Q: A serine sits among the loops of this site, along with a histidine and an aspartate, the trio typical of an esterase. The protein is an acetylxylan esterase from Planctomycetota, possibly just one domain.

Target: MLRSLALAIIGLSLFPTSQVAAEDIRIVPDVVYGHKFGLATTFDVFAPTEEANGAAVLFMVSGGWYSRWSPPEQLQHRMKPLTDKGFTVFAVRHGSSPKFSISEAVADVRRSVRFIRLNAERFKIDPDRIGVFGMSAGGHLSLMLGTASDDGDPKAKDPVLKVSDRVQAVVAYVAPTDLRVAAKDAPDRLPAYERFPALDIDQKTAEPDSPLLHVTSDDAPTLLLAGAKDDLVPIFHSRNIQKAFEEAKVTSKLIEFPEAGHGFGGEDAQKATEAMVDWFVKHLAAE

Starting 63-residue minibinder: DEEVFYEYFGANFYSYFARKNGKIFAHVEYFHDGEYYEYVFEVPEENVEELKKALEEFMEELR

This is the structural model for those sequences.
Amino acid sequence: MLRSLALAIIGLSLFPTSQVAAEDIRIVPDVVYGHKFGLATTFDVFAPTEEANGAAVLFMVSGGWYSRWSPPEQLQHRMKPLTDKGFTVFAVRHGSSPKFSISEAVADVRRSVRFIRLNAERFKIDPDRIGVFGMSAGGHLSLMLGTASDDGDPKAKDPVLKVSDRVQAVVAYVAPTDLRVAAKDAPDRLPAYERFPALDIDQKTAEPDSPLLHVTSDDAPTLLLAGAKDDLVPIFHSRNIQKAFEEAKVTSKLIEFPEAGHGFGGEDAQKATEAMVDWFVKHLAAE
Amino acid sequence: DEEVFYEYFGANFYSYFARKNGKIFAHVEYFHDGEYYEYVFEVPEENVEELKKALEEFMEELR
């Protein structure tokens, strides 16, 4: 009976969803931070209803560089480990594959940091205590912010573009760090990458969007969480950038999960979340 | 009163099992072909471990 997930899902759809006990989180949905081709780019805000610690954590909503809307009420329990520590969390969407490229997604998430920093008083956060995390493509985007940020353009007409996109802490789950291995002309390109329109790229396009190639000594403190059995984003991505961080004397740590693949379950999920929360507390919540 | 005792997540999926009023409920969220899916269903206690395994296998195929 319960061996078929499809049968279990269909047969049980009649159960009412009980109210989830995470109502100590205030949600501000669909905040516009940019526009492109007549569409708005948006994020949802998850703020603690009790005393906030003044730091911000951005969650990069991305997988395969698809950035998808979901009801924010469904995200709040995932944000609770951070909001329980007083963090204000921003679930950031970007221009999504297949309509937008990886470099356009990178530009969007850079803008989200600039926008949040510019509007720090509105969001009741400290503009100098901003962290970012994500998983898979969201981890890639988080690492781009950690390794390749800038101080803004004081000559820009758009006030948002005058503001720095630097972040003060990064946590990246199972992140691709070297997109050259996924390019169309890459030797030994994994066949699975053919199903990701965003990876229809060449070496020249891959290089600017490969965090591994941009590691410098002033990069943000970075935690890497990687599954040793990950056969979609092999662990060498995390091992290679960890080595680059060490050589550049960037504050960094890699936690390898021997039994995890491209996702985290049970004790591994708990340990990964605890490590992330501890990283952000250490680097953002200390006053 | 709800107590979460199992969690499994990736970039495109999230699931957890919770105990409430002596019953166990599984919550499953995932994205497929740009669409969002959510299911909540009761799980007999004797089936919890088999369902965890089936769910993890399904979510690995979605990644």

How do they meet?

A: The binder's first strand makes backbone hydrogen bonds to target Phe264 and Gly266, and the following loop lies near that serine, Ser136. All structures and binding effects here are model predictions, untested by experiment.

Q: What comes of swapping binder loop residues Ala11 to Gln and Arg63 to Ile?

A: Predicted affinity decreases sharply. Ala11 rests on target Met135, whereas Gln hydrogen-bonds to target Ser136 and His262. Ile63 loses the salt bridge to target Asp231. Burying a polar amide may cost more than its bonds repay, but the swaps can't be separated.

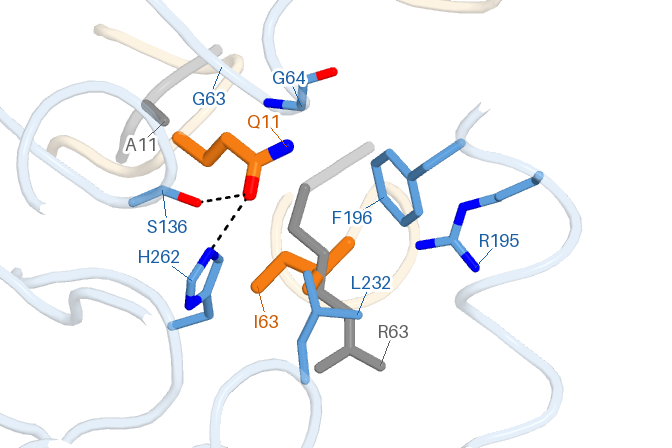
Ala11 to Gln and Arg63 to Ile near target Ser136, Arg195 and His262, with old side chains gray, new ones orange and target residues blue. Each close-up shows one of several predicted models, with close polar atoms joined by dashes; the text goes by what most predictions agree on, which may be fewer bonds.

Q: And Phe31 to Ile in strand three, with Glu42 to Asn in strand four?

A: The pair is predicted to diminish binding. Ile31 still touches target Arg68, and Asn42 gains a backbone hydrogen bond to target Ser13. Perhaps a flat ring suits the arginine better.

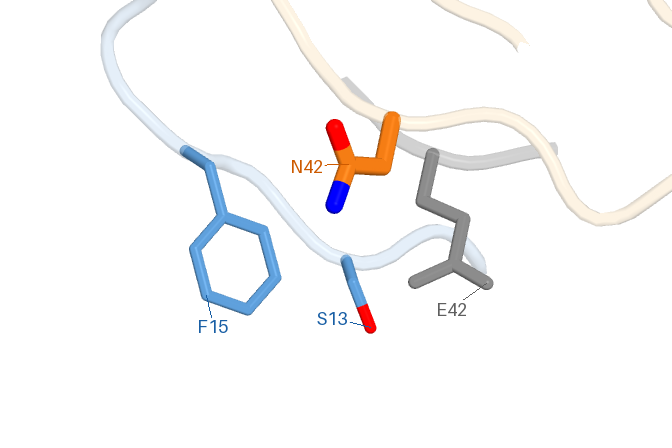
Glu42 to Asn beside target Ser13 and Phe15.

Q: What about Glu38 to Thr in strand four, with Arg63 to Phe?

A: Predicted affinity holds steady. The shorter Thr38 loses a hydrogen bond to target Gln74, and Phe63 loses the bridge to target Asp231, while binder Tyr8 gains contact with target Gly263. Neither lost bond seems essential.

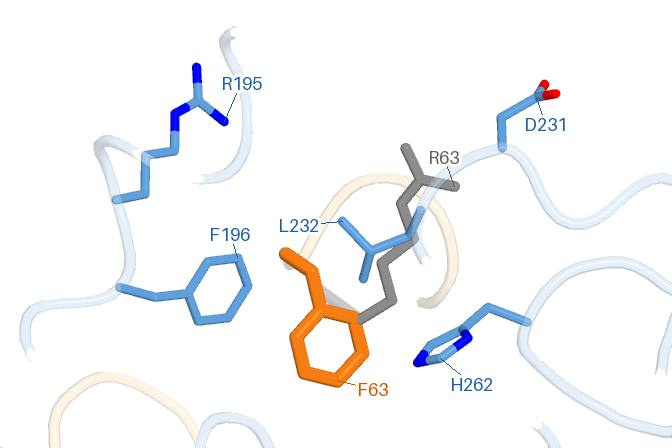
Arg63 to Phe near target Arg195, Asp231 and Leu232.

Q: Tyr14 to His in strand two, plus Glu60 to Ser in the helix?

A: Little changes in predicted affinity. The smaller ring keeps target Arg78 but leaves His77, and Ser60 gives up only a glancing contact with target His262 and Gly263.

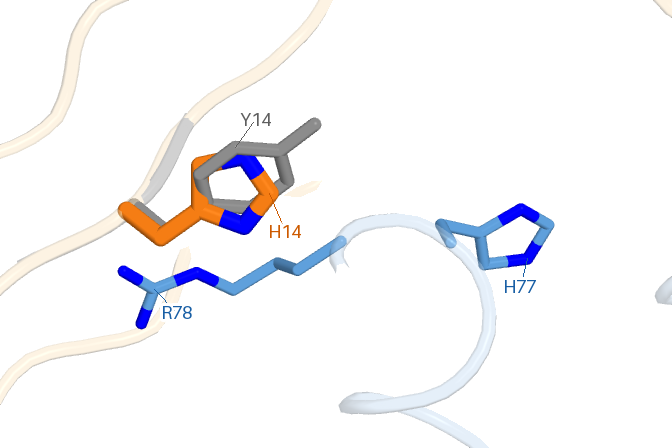
Tyr14 to His beside target His77 and Arg78.

Q: How do Glu7 to Lys and Tyr8 to Asp fare in the first strand?

A: They are predicted to diminish binding greatly. Glu7's backbone bonds to target Gly266 and Tyr8 lies against target Phe264 and Gly265, but the variant has no reliable placement. Reversing a charge and replacing a ring with an acid may disrupt the strand pairing.

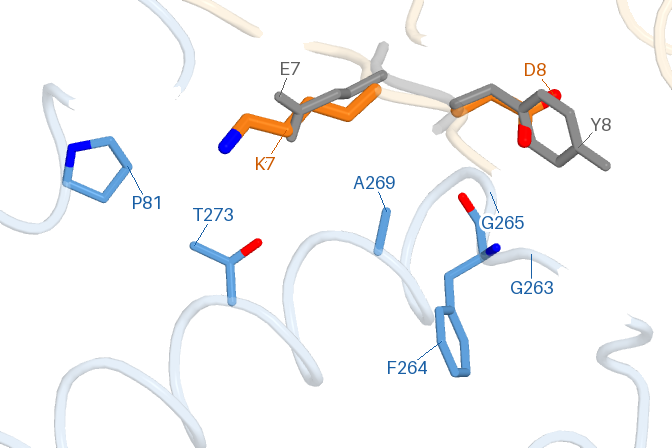
Glu7 to Lys and Tyr8 to Asp near target Phe264, Gly265 and Ala269.

Q: Tyr6 to Asn on that strand, with Glu60 to Asp?

A: Predicted affinity decreases. Both positions lose touch with the target, and the binder shifts, bringing its Phe9 against target Arg78. Since Ser is tolerated at 60, the likelier cause is losing Tyr6's ring over target Gly266.

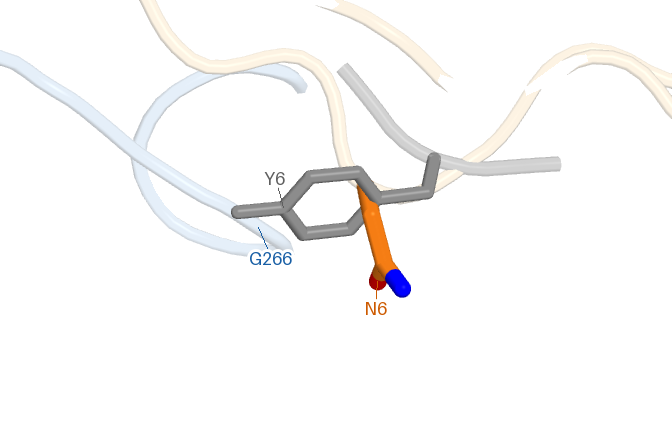
Tyr6 to Asn beside target Gly266.

Q: What of Glu50 to Val and Leu51 to Ile, both in the helix?

A: Predicted affinity is essentially unchanged. Position 50 stays clear of the target, and Ile51's new contact with target Ile9 brings no evident benefit.

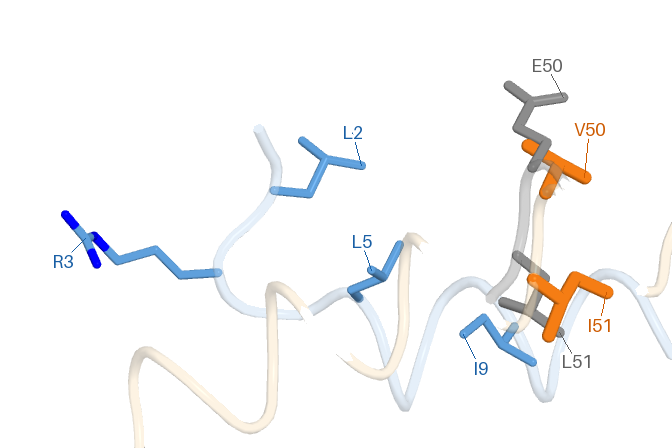
Leu51 to Ile and Glu50 to Val near target Leu5 and Ile9.

Q: Glu7 to Leu, with Glu50 to Asp?

A: This variant is predicted to diminish binding. Leu7 keeps the backbone bond to target Gly266 and adds packing on Ala269, while Asp50 touches no target residue. The contacts don't explain the loss.

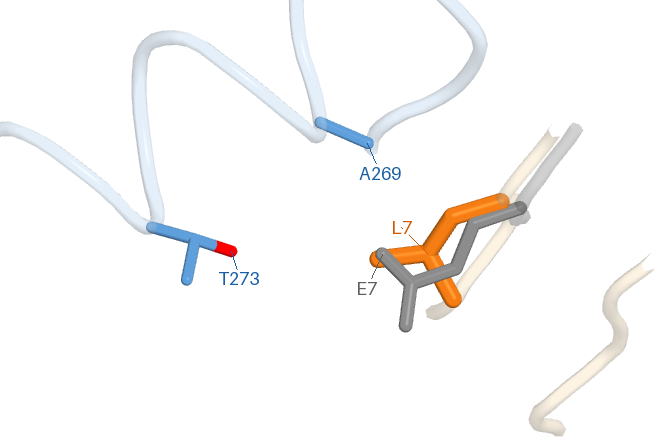
Glu7 to Leu beside target Ala269 and Thr273.

Q: Glu2 to Leu at the binder's N-terminus, with Ala11 to Ile?

A: Predicted affinity decreases steeply. Leu2 picks up target Val20, and position 11 trades target Met135 for Gly63 and His262. Isoleucine branches close to the backbone and may fit this recess poorly.

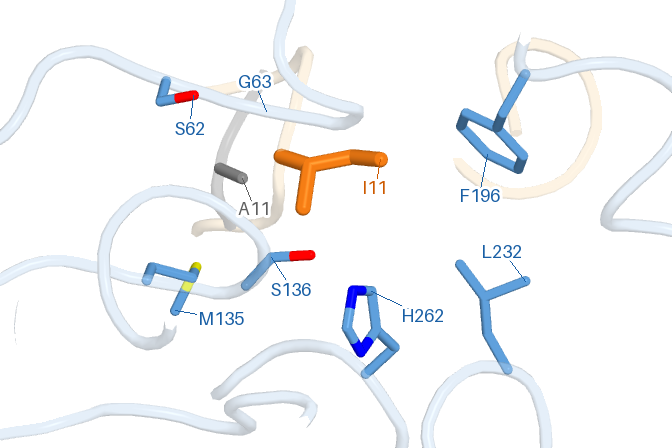
Ala11 to Ile among target Gly63, Met135 and His262.

Q: Phe41 to Ile in strand four, and Ala54 to Arg in the helix?

A: Predicted affinity stays level. Ile41 lets go of target Leu12, apparently a dispensable contact, and position 54 remains outside the interface.

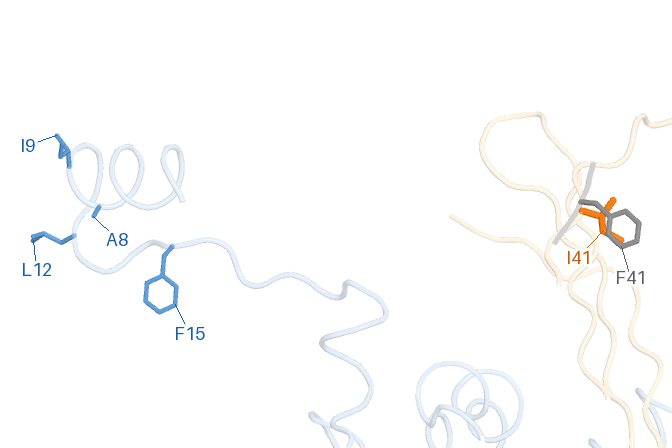
Phe41 to Ile near target Ile9 and Leu12.

Q: Suppose Glu2 to Leu comes with Glu42 to Met?

A: Predicted affinity decreases. Neither new side chain holds a target contact, and Glu42 only grazes target Leu12 and Phe15, so the interface offers little explanation. Leu2 may therefore also contribute to the drop seen alongside Ile11.

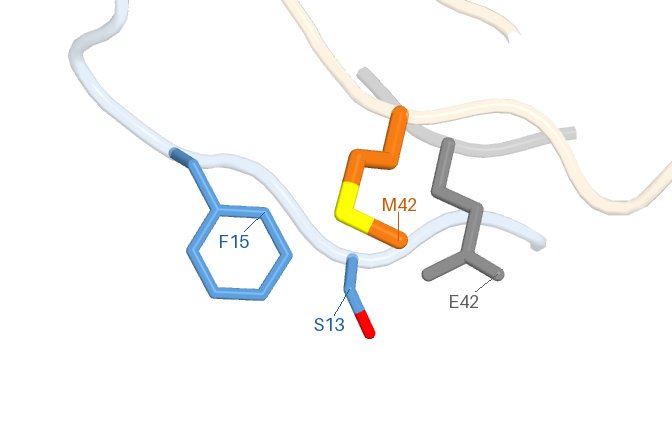
Glu42 to Met near target Ser13 and Phe15.

Q: Tyr36 to Met and Phe41 to Trp, both in strand four?

A: No real change in binding is predicted. Met36 keeps target Ser70 and exchanges Pro71 for Arg68, while Trp41 stays on target Leu12. The starting sequence is still the working design.

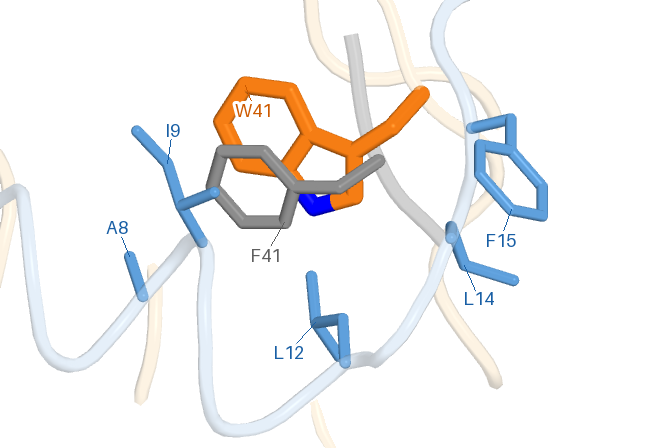
Phe41 to Trp near target Ile9, Leu12 and Phe15.

Q: Phe9 to Met in the first strand, with Met59 to Tyr in the helix?

A: Predicted affinity increases, and both swaps enter the working design. Met9 keeps the backbone bond to target Phe264 and packs on Phe264 and Ala269, though less on Met135 and Tyr173. Met59 has no stable contact, whereas Tyr59 hydrogen-bonds to the backbone of target His262. Binder Tyr8 also reaches target Gly263. The new bond could be a useful anchor, but either swap may be responsible.

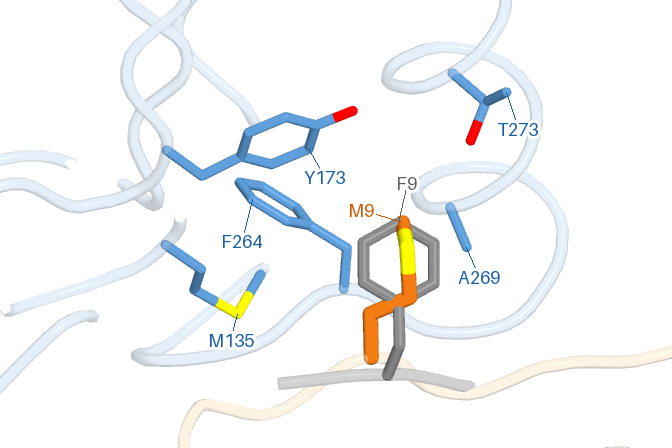
Phe9 to Met among target Met135, Tyr173, Phe264 and Ala269.

Q: On that background, Tyr8 to Phe and Ala11 to Met?

A: These are predicted to boost binding, and both are kept. Phe8 covers target Gly263 to Gly265 as the tyrosine does. Ala11 only skims its surroundings here, but Met11 packs against target Gly63, Ser136, Phe196, Leu232 and His262. The binder shifts, its Met9 meeting target Met135 and its Asn12 bonding to the backbone of target Gly63. Being nonpolar and unbranched, methionine plausibly fits where Gln and Ile struggle, though no variant tests it alone.

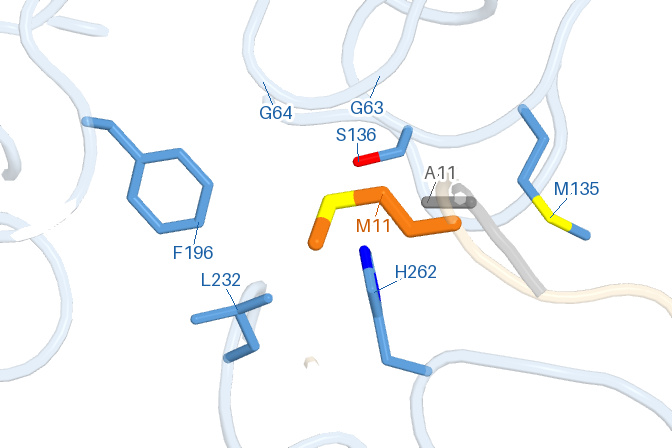
Ala11 to Met among target Gly63, Ser136, Phe196, Leu232 and His262.

Q: Glu38 to Arg and Glu42 to Arg?

A: Predicted affinity scarcely moves, so neither is adopted. Arg38 hydrogen-bonds to target Gln74 as Glu does, suggesting that this neutral amide accepts either charge. Arg42 merely brushes the target, and binder Met9 loses contact with target Tyr173.

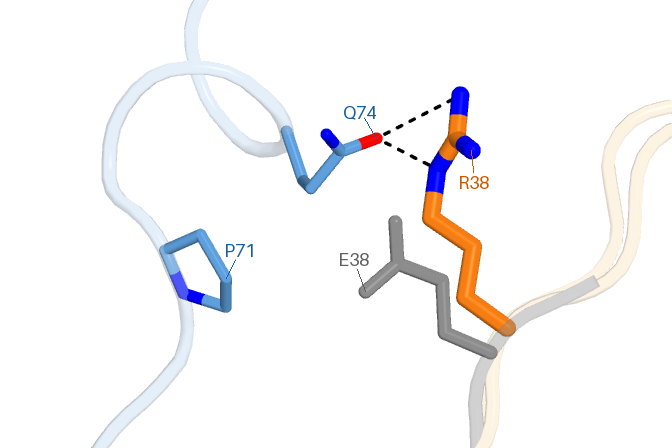
Glu38 to Arg beside target Pro71 and Gln74.

Q: Ser15 to Phe in strand two, with Glu38 to Tyr?

A: Predicted affinity increases, and both join the working design. Tyr38 preserves the bond and packing with target Gln74, position 15 stays off the target, and binder Tyr6 gains target Gly265. Both rings favor strands and might steady the sheet, but the contacts leave the cause open.

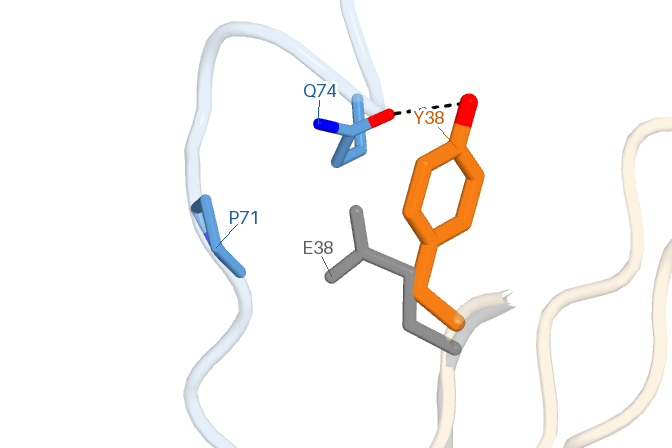
Glu38 to Tyr beside target Pro71 and Gln74.

Q: Which design is best overall?

A: This one, carrying Phe8, Met9, Met11, Phe15, Tyr38 and Tyr59. Its predicted affinity is far above the start's, and its interface is modelled with confidence.

Final sequence: DEEVFYEFMGMNFYFYFARKNGKIFAHVEYFHDGEYYYYVFEVPEENVEELKKALEEFYEELR

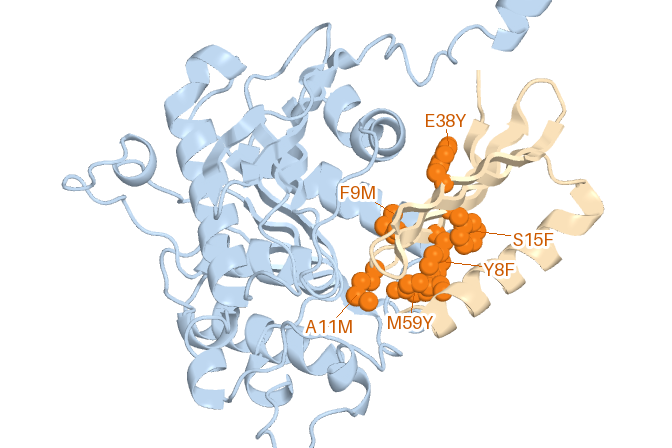
The final complex, with target pale blue, binder pale orange and side chains that differ from the start as orange spheres.

Q: What does this target want from a binder?

A: The predictions favor a first strand whose backbone, at positions 7 and 9, bonds to target Gly266 and Phe264. Rings at binder 6 and 8 suit the glycine-rich target loop, where missing side chains leave a flat surface. They also favor flexible, nonpolar Met at 9 and 11, the latter reaching toward target Ser136, and Tyr59 bonded to the backbone of target His262.

Around that core, binder Tyr14, Phe31, Tyr36 and Tyr38 rest on target His77, Arg68, Pro71 and Gln74, respectively. Binder positions 14, 36, 38, 41 and 63 tolerate some change.

With the caveat that every swap comes paired, the predictions argue against Gln or Ile at binder 11, small polar residues at 6 or 8, and Lys or Leu in place of Glu7. Leu2, Ile31 and Asn or Met at 42 also appear only in variants with lower predicted affinity.